# Designing a nanobody against a pyridoxamine 5'-phosphate oxidase family protein

The target, from a Chloroflexota bacterium: MQASSVISAQQLVAGQQEGVLATLSVRHAGWPFASLAPYALDVRGEPLLLLSNLAEHTRNLRADARASLLVQDGGGQAGARLTLLGEVAELTADEAVADARQRYVERHPDTAEYFSVLDFRLYVLHVRAARFIAGYGDMGWLDAAELIATA

The starting nanobody, numbered sequentially along its chain: QVQLQESGGGLVQAGGSLRLSCATSTHLSSIDVVAWFRQAPGKEREFVAVLYFRKDKTDYANSVKNRFTISRDNAKNTVYLQMNSLKPEDTAVYYCAAFQYPDDEDADDVKLNWGQGTQVTVSS

Folding the sequences together gives this model.
């Protein structure tokens, strides 16, 4: 992937606030299930998700952690889009949860009170690969190492 | 989207009591969580009490435990906060908030719905 295209992909995912999360439906025998998912980024640039235990996509992820997140700039076929492929895991370590909570609330301030009263948990999409597409033939596959910082 | 209206605030002497009401625009059977928060001048909004409808469970901030009680009246679509043994430190605007978990097929409606707030002032 060209260095300028990697930078564009990083800017796209950092600049948006939600994407389309694809999961594998438990209710419907593994059929693809698409839902809207607000997200933030952790320190490495991996998506953070705040998910309710009762949401359909959360039930799907508990059965099969494989997912994708589609992020776009709203320009349609002429715009930029990035599909992140990976596995979604719940954050459980206290320091990781505290850091992710701070980052998520900075991105989504209206969620600050959710952590006090709602049955939401923080998850990270561990990126395996990505597909970047922009106009003028700017497209390609990215390895996780090209997009995500090492710890 | 559920709409909420708080009432029952006012001025009260320390040691006194008030009952706040949070009227909802929908039947309480359609709501999963109602909570009270408060915000004193110059401070961040803080948790006070919560009622989880499915489990019929309550929880409270440590600062109000054993003094405040959250309850409901399903017939009136109203949640209450009974505040006893009030202290000057309880002076704040009190907000109710409600949440419905998304149904099994729609996760994009994940916001708390807030009321407008009601002022409680506890004089020493």
């Amino acid at each position: 992937m060209q260095a300028s295209s990697v930078i564009s992909a990083q800017q796209l995912v950092a600049g948006q606030q939600e994407g389309v999360l694809a999961t594998l439906s438990v209710r419907h025998a593994g059929w693809p299930f698409a839902s809207l998912a607000p997200y933030a980024l952790d320190v490495r640039g991996e998506p953070l998700l705040l998910l309710s235990n009762l949401a359909e996509h959360t039930r799907n992820l508990r059965a099969d952690a494989r997912a994708s997140l589609l992020v776009q700039d709203g320009g349609g076929q002429a715009g930029a889009r990035l599909t992140l492929l990976g596995e979604v895991a719940e954050l459980t370590a206290d320091e990781a949860v505290a850091d992710a909570r701070q980052r998520y609330v900075e991105r989504h301030p209206d969620t600050a009170e959710y952590f006090s009263v709602l049955d939401f948990r923080l998850y990270v999409l561990h990126v395996r690969a990505a597909r970047f597409i922009a106009g003028y033939g700017d497209m390609g596959w990215l390895d996780a190492a090209e997009l995500i910082a090492t710890a | 989207q559920v709409q909420l209206q708080e009432s029952g605030g006012g001025l009260v002497q320390a040691g006194g009591s008030l009952r706040l009401s949070c009227a909802t625009s929908t039947h309480l059977s359609s709501i999963d969580v109602v909570a009270w928060f408060r915000q004193a001048p110059g401070k961040e909004r803080e948790f006070v009490a919560v009622l989880y409808f499915r489990k019929d469970k309550t929880d409270y901030a440590n600062s109000v435990k054993n003094r405040f009680t959250i309850s409901r009246d399903n017939a009136k679509n109203t949640v209450y906060l009974q505040m006893n043994s009030l202290k000057p430190e309880d002076t704040a605007v009190y907000y109710c908030a409600a949440f419905q978990y998304p149904d099994d097929e729609d996760a994009d409606d994940v916001k708390l719905n807030w009321g407008q707030g009601t002022q409680v002032t506890v004089s020493s």

All structures and binding effects here come from computation, not experiment.

## Round 1

Q: Binder Val50 touches target Val117, while CDR3's Asp108 and Val110 touch target Leu36 and Phe120, respectively. The backbones of binder Val110 and Lys111 hydrogen-bond to target Tyr114. What follows from changing valine 50 to tyrosine, aspartate 108 to valine, valine 110 to lysine and lysine 111 to methionine?

A: The combination is predicted to be deleterious, so the starting design remains the parent. No reliable binding mode emerges, and no single substitution can be blamed.

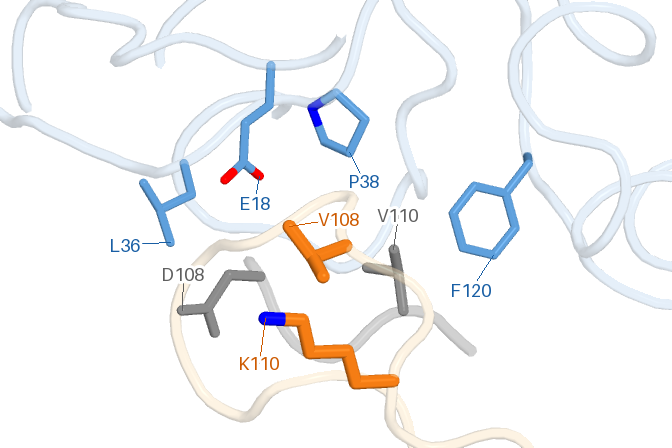
Aspartate 108 to valine and valine 110 to lysine near target Leu36 and Phe120, with old side chains gray, new ones orange and target residues blue. Here and below, any dashes link polar atoms that lie close in one sampled model; the text counts only contacts that most of the models share.

## Round 2

Q: In CDR2, Val50 rests against target Val117. What does valine 50 to tryptophan do alone?

A: It is predicted to be strongly deleterious, leaving the complex unresolved. There is probably too little room for an aromatic ring, which would also fit round 1.

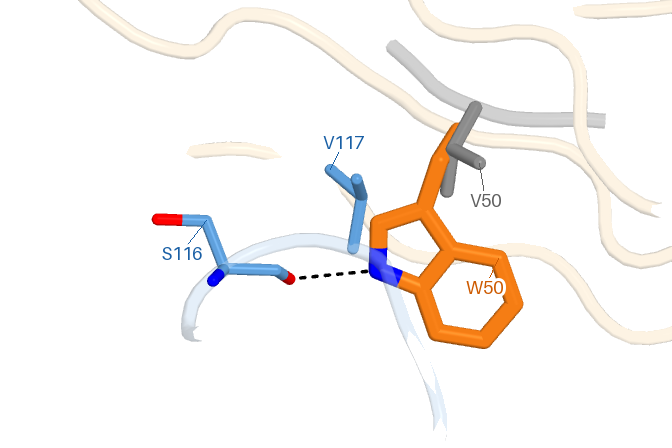
Valine 50 to tryptophan beside target Ser116 and Val117.

## Round 3

Q: CDR2's Tyr52 touches target Val117 and hydrogen-bonds to its backbone. How does tyrosine 52 to alanine fare?

A: The prediction is neutral, and the parent stays. Ala52 makes no stable contact, the nanobody shifts, and its Leu112 loses several interactions. The tyrosine appears dispensable despite its hydrogen bond.

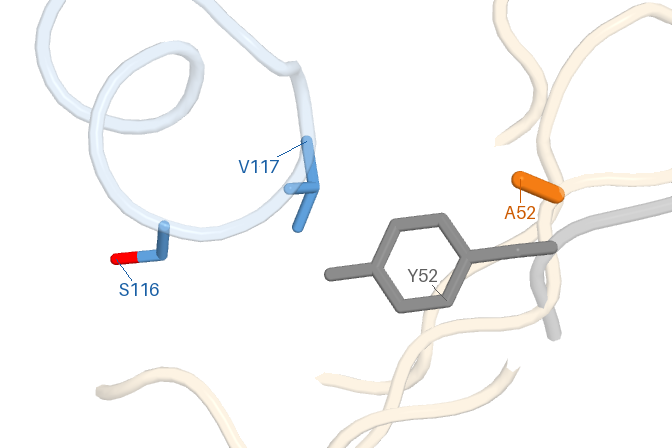
Tyrosine 52 to alanine near target Ser116 and Val117.

## Round 4

Q: Binder Val33, Phe99 and Leu112 all meet target Leu118, and Tyr52 meets target Val117. What if we change valine 33 to phenylalanine, tyrosine 52 to phenylalanine, phenylalanine 99 to serine and leucine 112 to proline?

A: This set is predicted to be strongly deleterious, with no dependable placement on the target. Crowding at 33, lost hydrophobic surface at 99 or proline's missing backbone hydrogen-bond donor could each contribute.

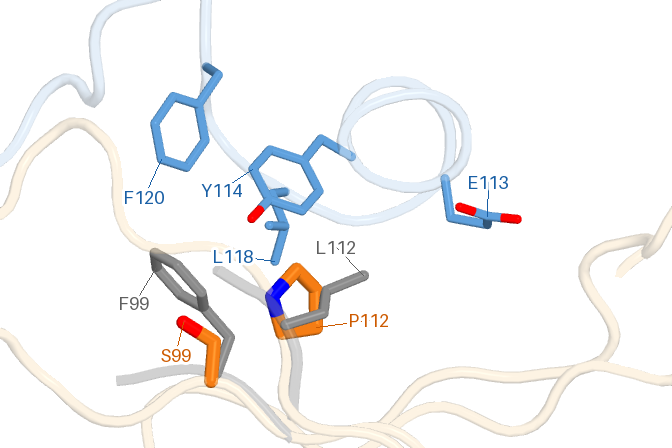
Leucine 112 to proline and phenylalanine 99 to serine, overlaid on the parent's pose near target Tyr114, Leu118 and Phe120.

## Round 5

Q: Binder Asp108 lies against target Leu36. What comes of aspartate 108 to serine?

A: The substitution is predicted to be beneficial, and this design becomes the parent. Ser108 keeps the contact, although binder Leu112 loses its backbone hydrogen bond to target Tyr114. An uncharged side chain probably sits more comfortably beside a leucine and near the target's acidic Glu18.

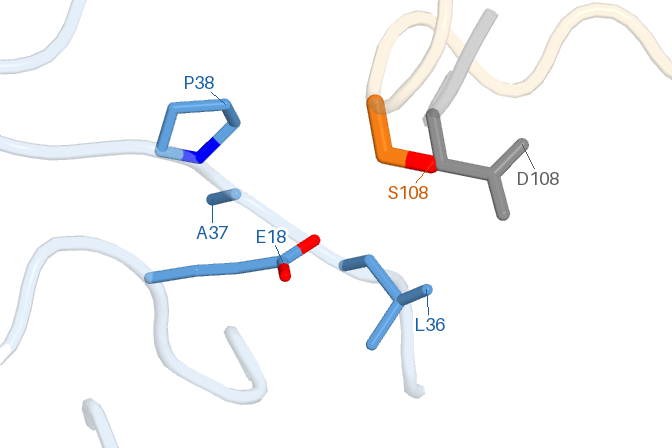
Aspartate 108 to serine among target Glu18, Leu36 and Pro38.

## Round 6

Q: CDR1's Val33 contacts target Leu118. What is the effect of valine 33 to tryptophan?

A: A strongly deleterious effect is predicted, and no convincing complex forms. The indole ring is probably too bulky here, as phenylalanine may have been in round 4.

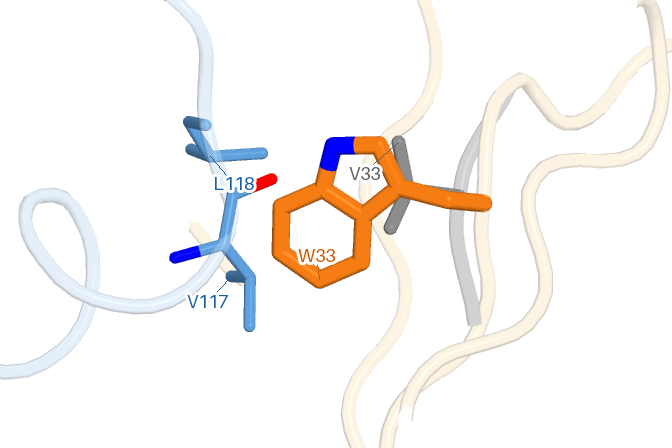
Valine 33 to tryptophan, overlaid on the parent's pose beside target Val117 and Leu118.

## Round 7

Q: Binder Tyr52 still touches and hydrogen-bonds to target Val117. What happens with tyrosine 52 to lysine?

A: This is predicted to be neutral and is not kept. Lys52 forms a salt bridge with target Asp119, and binder Phe99 gains contacts as Leu112 loses them. These changes may cancel, and exposed salt bridges often add little.

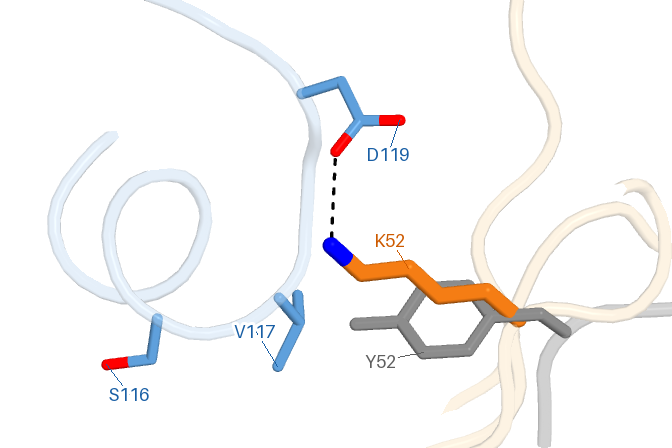
Tyrosine 52 to lysine near target Val117 and Asp119.

## Round 8

Q: In CDR3, Glu105 sits near the like-charged target Glu56, Asp106 and Ala107 only graze the target, and Ser108 touches target Leu36. What about glutamate 105 to methionine, aspartate 106 to serine, alanine 107 to proline and serine 108 to aspartate?

A: Together they are predicted to be deleterious. The nanobody shifts, with Met105 meeting target Ser52 and Phe120, and Pro107 meeting target Pro38, Leu50 and Phe120. However, the restored Asp108 lies near target Glu18, and repulsion may outweigh the new packing.

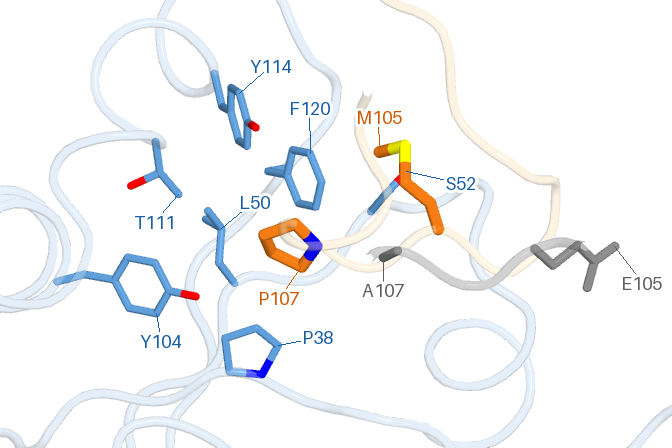
Glutamate 105 to methionine and alanine 107 to proline near target Pro38, Leu50, Ser52 and Phe120, with the parent overlaid on the new pose.

## Round 9

Q: Binder Ala35 and Tyr52 touch target Val117, Tyr101 touches target Leu54, and Val110 touches target Phe120. What results from alanine 35 to arginine, tyrosine 52 to leucine, tyrosine 101 to phenylalanine and valine 110 to serine?

A: The result is predicted to be strongly deleterious, and the binding geometry becomes uncertain. A long, charged arginine against a hydrophobic valine is one plausible cause, though it is not tested alone.

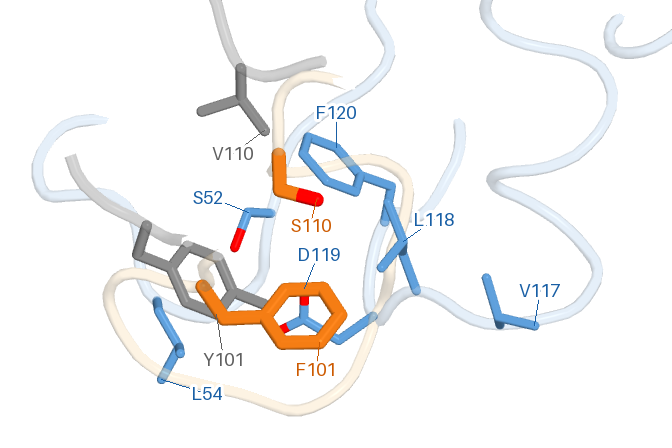
Tyrosine 101 to phenylalanine and valine 110 to serine, overlaid on the parent's pose near target Leu54 and Phe120.

## Round 10

Q: With binder Val33 against target Leu118, how does valine 33 to proline compare?

A: It is predicted to be neutral, leaving the parent unchanged. Pro33 touches target Val117 and Leu118, while binder Phe99 and Val110 gain contacts and Leu112 loses some. Proline is compact and nonpolar, so it probably fits much as valine does.

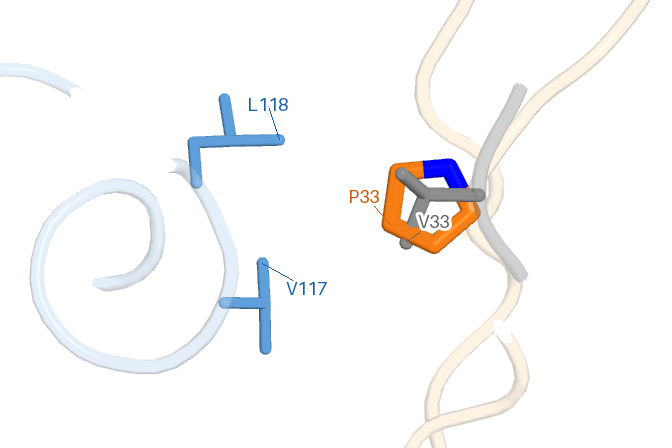
Valine 33 to proline beside target Val117 and Leu118.

## Round 11

Q: Binder Phe99 touches target Leu118 and Phe120, Glu105 neighbours target Glu56, Ala107 brushes target Ala55, and Ser108 meets target Leu36. What if we make phenylalanine 99 to glutamine, glutamate 105 to aspartate, alanine 107 to glycine and serine 108 to threonine?

A: The net prediction is neutral, and none is retained. Gln99 keeps target Leu118 but loses Phe120, while Thr108 keeps target Leu36. Binder Val110 loses its hydrogen bond to target Tyr114. The contacts do not clearly explain why these losses are tolerated.

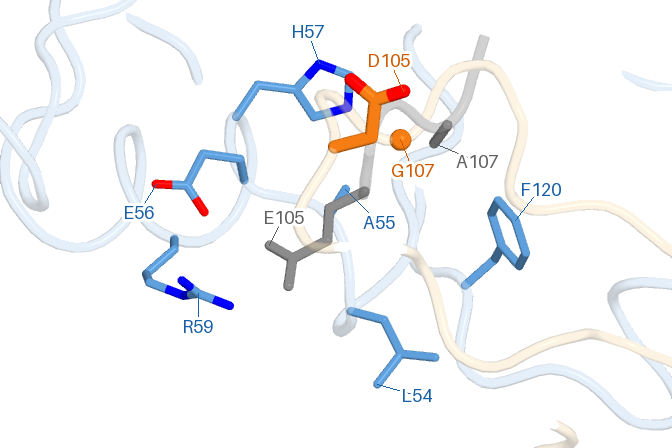
Glutamate 105 to aspartate and alanine 107 to glycine near target Ala55 and Glu56.

## Round 12

Q: Binder Tyr52 meets target Val117, Phe99 and Leu112 meet target Leu118, and Asp106 skims target Ser35 and Leu36. How do tyrosine 52 to aspartate, phenylalanine 99 to glycine, aspartate 106 to glutamate and leucine 112 to threonine fare?

A: They are predicted to be strongly deleterious, with no trustworthy complex. Removing so much hydrophobic surface at once probably leaves the target's helix poorly covered.

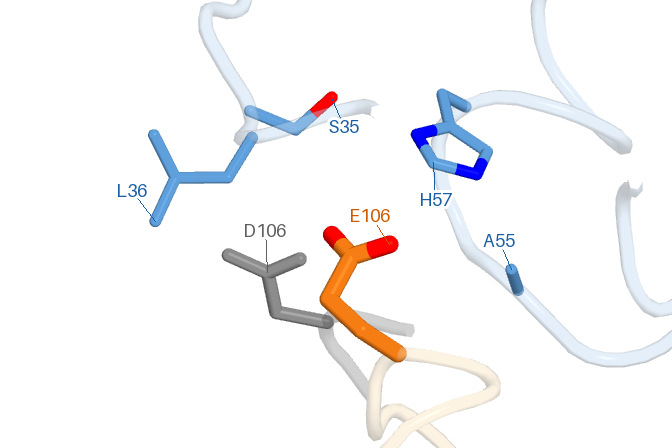
Aspartate 106 to glutamate near target Ser35, Leu36 and His57.

## Round 13

Q: Binder Val33 touches target Leu118, Tyr101 touches target Leu54, Glu105 lies near target Glu56, and Ala107 grazes target Phe120. What follows from valine 33 to alanine, tyrosine 101 to leucine, glutamate 105 to tyrosine and alanine 107 to proline?

A: This combination is predicted to be beneficial and becomes the parent. In a shifted pose, Leu101 meets target Leu118 and Phe120, Tyr105 covers target Ser52, Leu54 and Ala55, and Pro107 nestles against target Pro38, Leu50 and Phe120. Ala33 makes little contact. Broader packing and relief of charge repulsion probably help, though the credit cannot be divided.

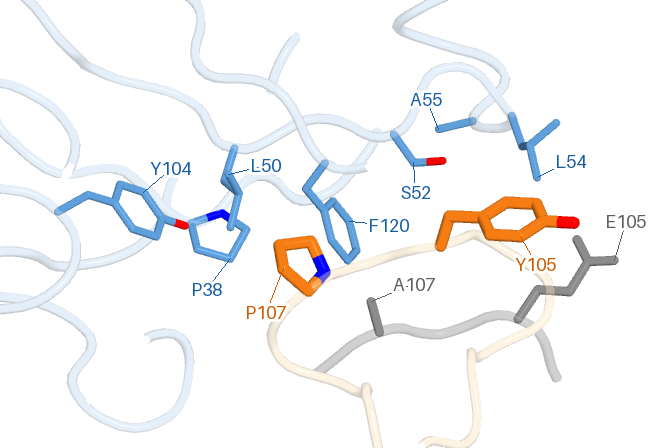
Glutamate 105 to tyrosine and alanine 107 to proline near target Pro38, Leu50, Leu54 and Phe120, with the previous parent overlaid on the new pose.

## Round 14

Q: Binder Ala33 and Ser108 brush target Val117 and Pro38, respectively. Tyr52 hydrogen-bonds to target Val117, and Tyr105 covers target Ser52, Leu54 and Ala55. What about alanine 33 to serine, tyrosine 52 to phenylalanine, tyrosine 105 to histidine and serine 108 to threonine?

A: The prediction is strongly deleterious. Yet Ser33 hydrogen-bonds to the backbone of target Val117, and His105 to target Ser52. The binder loses Tyr52's hydrogen bond and its Leu112 and Trp114 contacts, but this does not readily explain so large a drop.

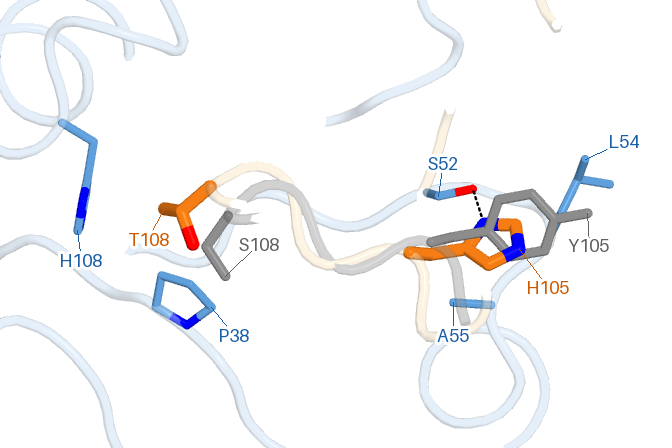
Tyrosine 105 to histidine and serine 108 to threonine near target Pro38, Ser52 and His108.

## Round 15

Q: Binder Tyr52 meets target Val117, Tyr105 covers target Leu54, Pro107 touches target Pro38, Leu50 and Phe120, and Ser108 skims target Pro38. What comes of tyrosine 52 to methionine, tyrosine 105 to tryptophan, proline 107 to valine and serine 108 to valine?

A: These are predicted to be strongly deleterious. Met52 and Trp105 make only glancing contact, and Val107 trades target Leu50 for Tyr114. Shape probably matters here as well as hydrophobicity.

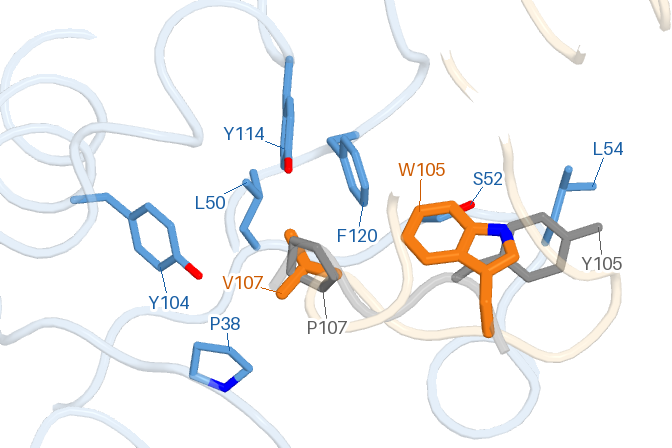
Proline 107 to valine and tyrosine 105 to tryptophan near target Pro38, Leu50, Leu54 and Phe120.

## Round 16

Q: Binder Ala35 grazes target Val117, Phe99 and Leu101 meet target Leu118, and Tyr105 covers target Leu54. What happens with alanine 35 to lysine, phenylalanine 99 to methionine, leucine 101 to valine and tyrosine 105 to phenylalanine?

A: Their joint effect is predicted to be strongly deleterious, with no credible binding mode. As in round 9, a long, charged residue at 35 is a suspect.

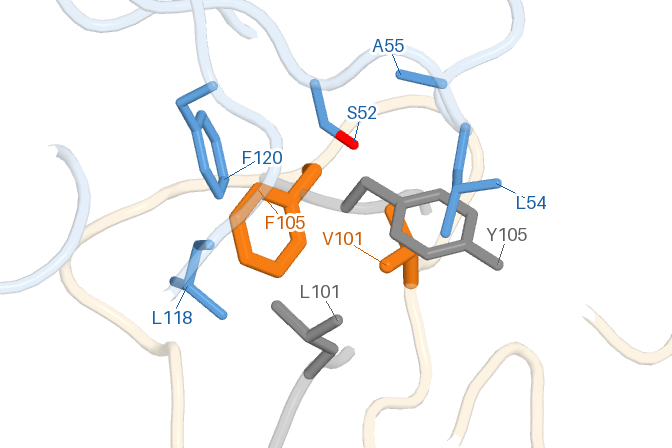
Tyrosine 105 to phenylalanine and leucine 101 to valine near target Leu54, Leu118 and Phe120.

## What this target wants

The best design comes from round 13 and carries Ala33, Leu101, Tyr105, Pro107 and Ser108: QVQLQESGGGLVQAGGSLRLSCATSTHLSSIDAVAWFRQAPGKEREFVAVLYFRKDKTDYANSVKNRFTISRDNAKNTVYLQMNSLKPEDTAVYYCAAFQLPDDYDPSDVKLNWGQGTQVTVSS

It is predicted to be far better than the start, with moderate confidence in its interface.

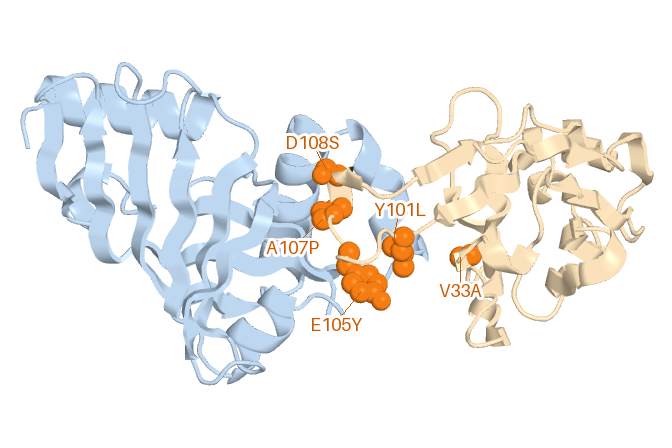
The final complex, with the target pale blue, the binder pale orange and the substituted side chains as orange spheres.

The predictions favor close hydrophobic coverage of target Tyr114, Val117, Leu118 and Phe120. The binder supplies it through framework Phe37 and Phe47 and CDR3's Phe99, Leu101, Val110 and Leu112. Binder Tyr105 extends the interface to target Leu54, and Pro107 to target Pro38 and Leu50, although both are supported only in combination.

On the binder, the predictions also favor a small, uncharged residue at 108 and compact side chains at 33 and 50, while 52 tolerates alanine or lysine. They argue against tryptophan at 33 or 50, aspartate at 108 and, less certainly, long basic residues at 35.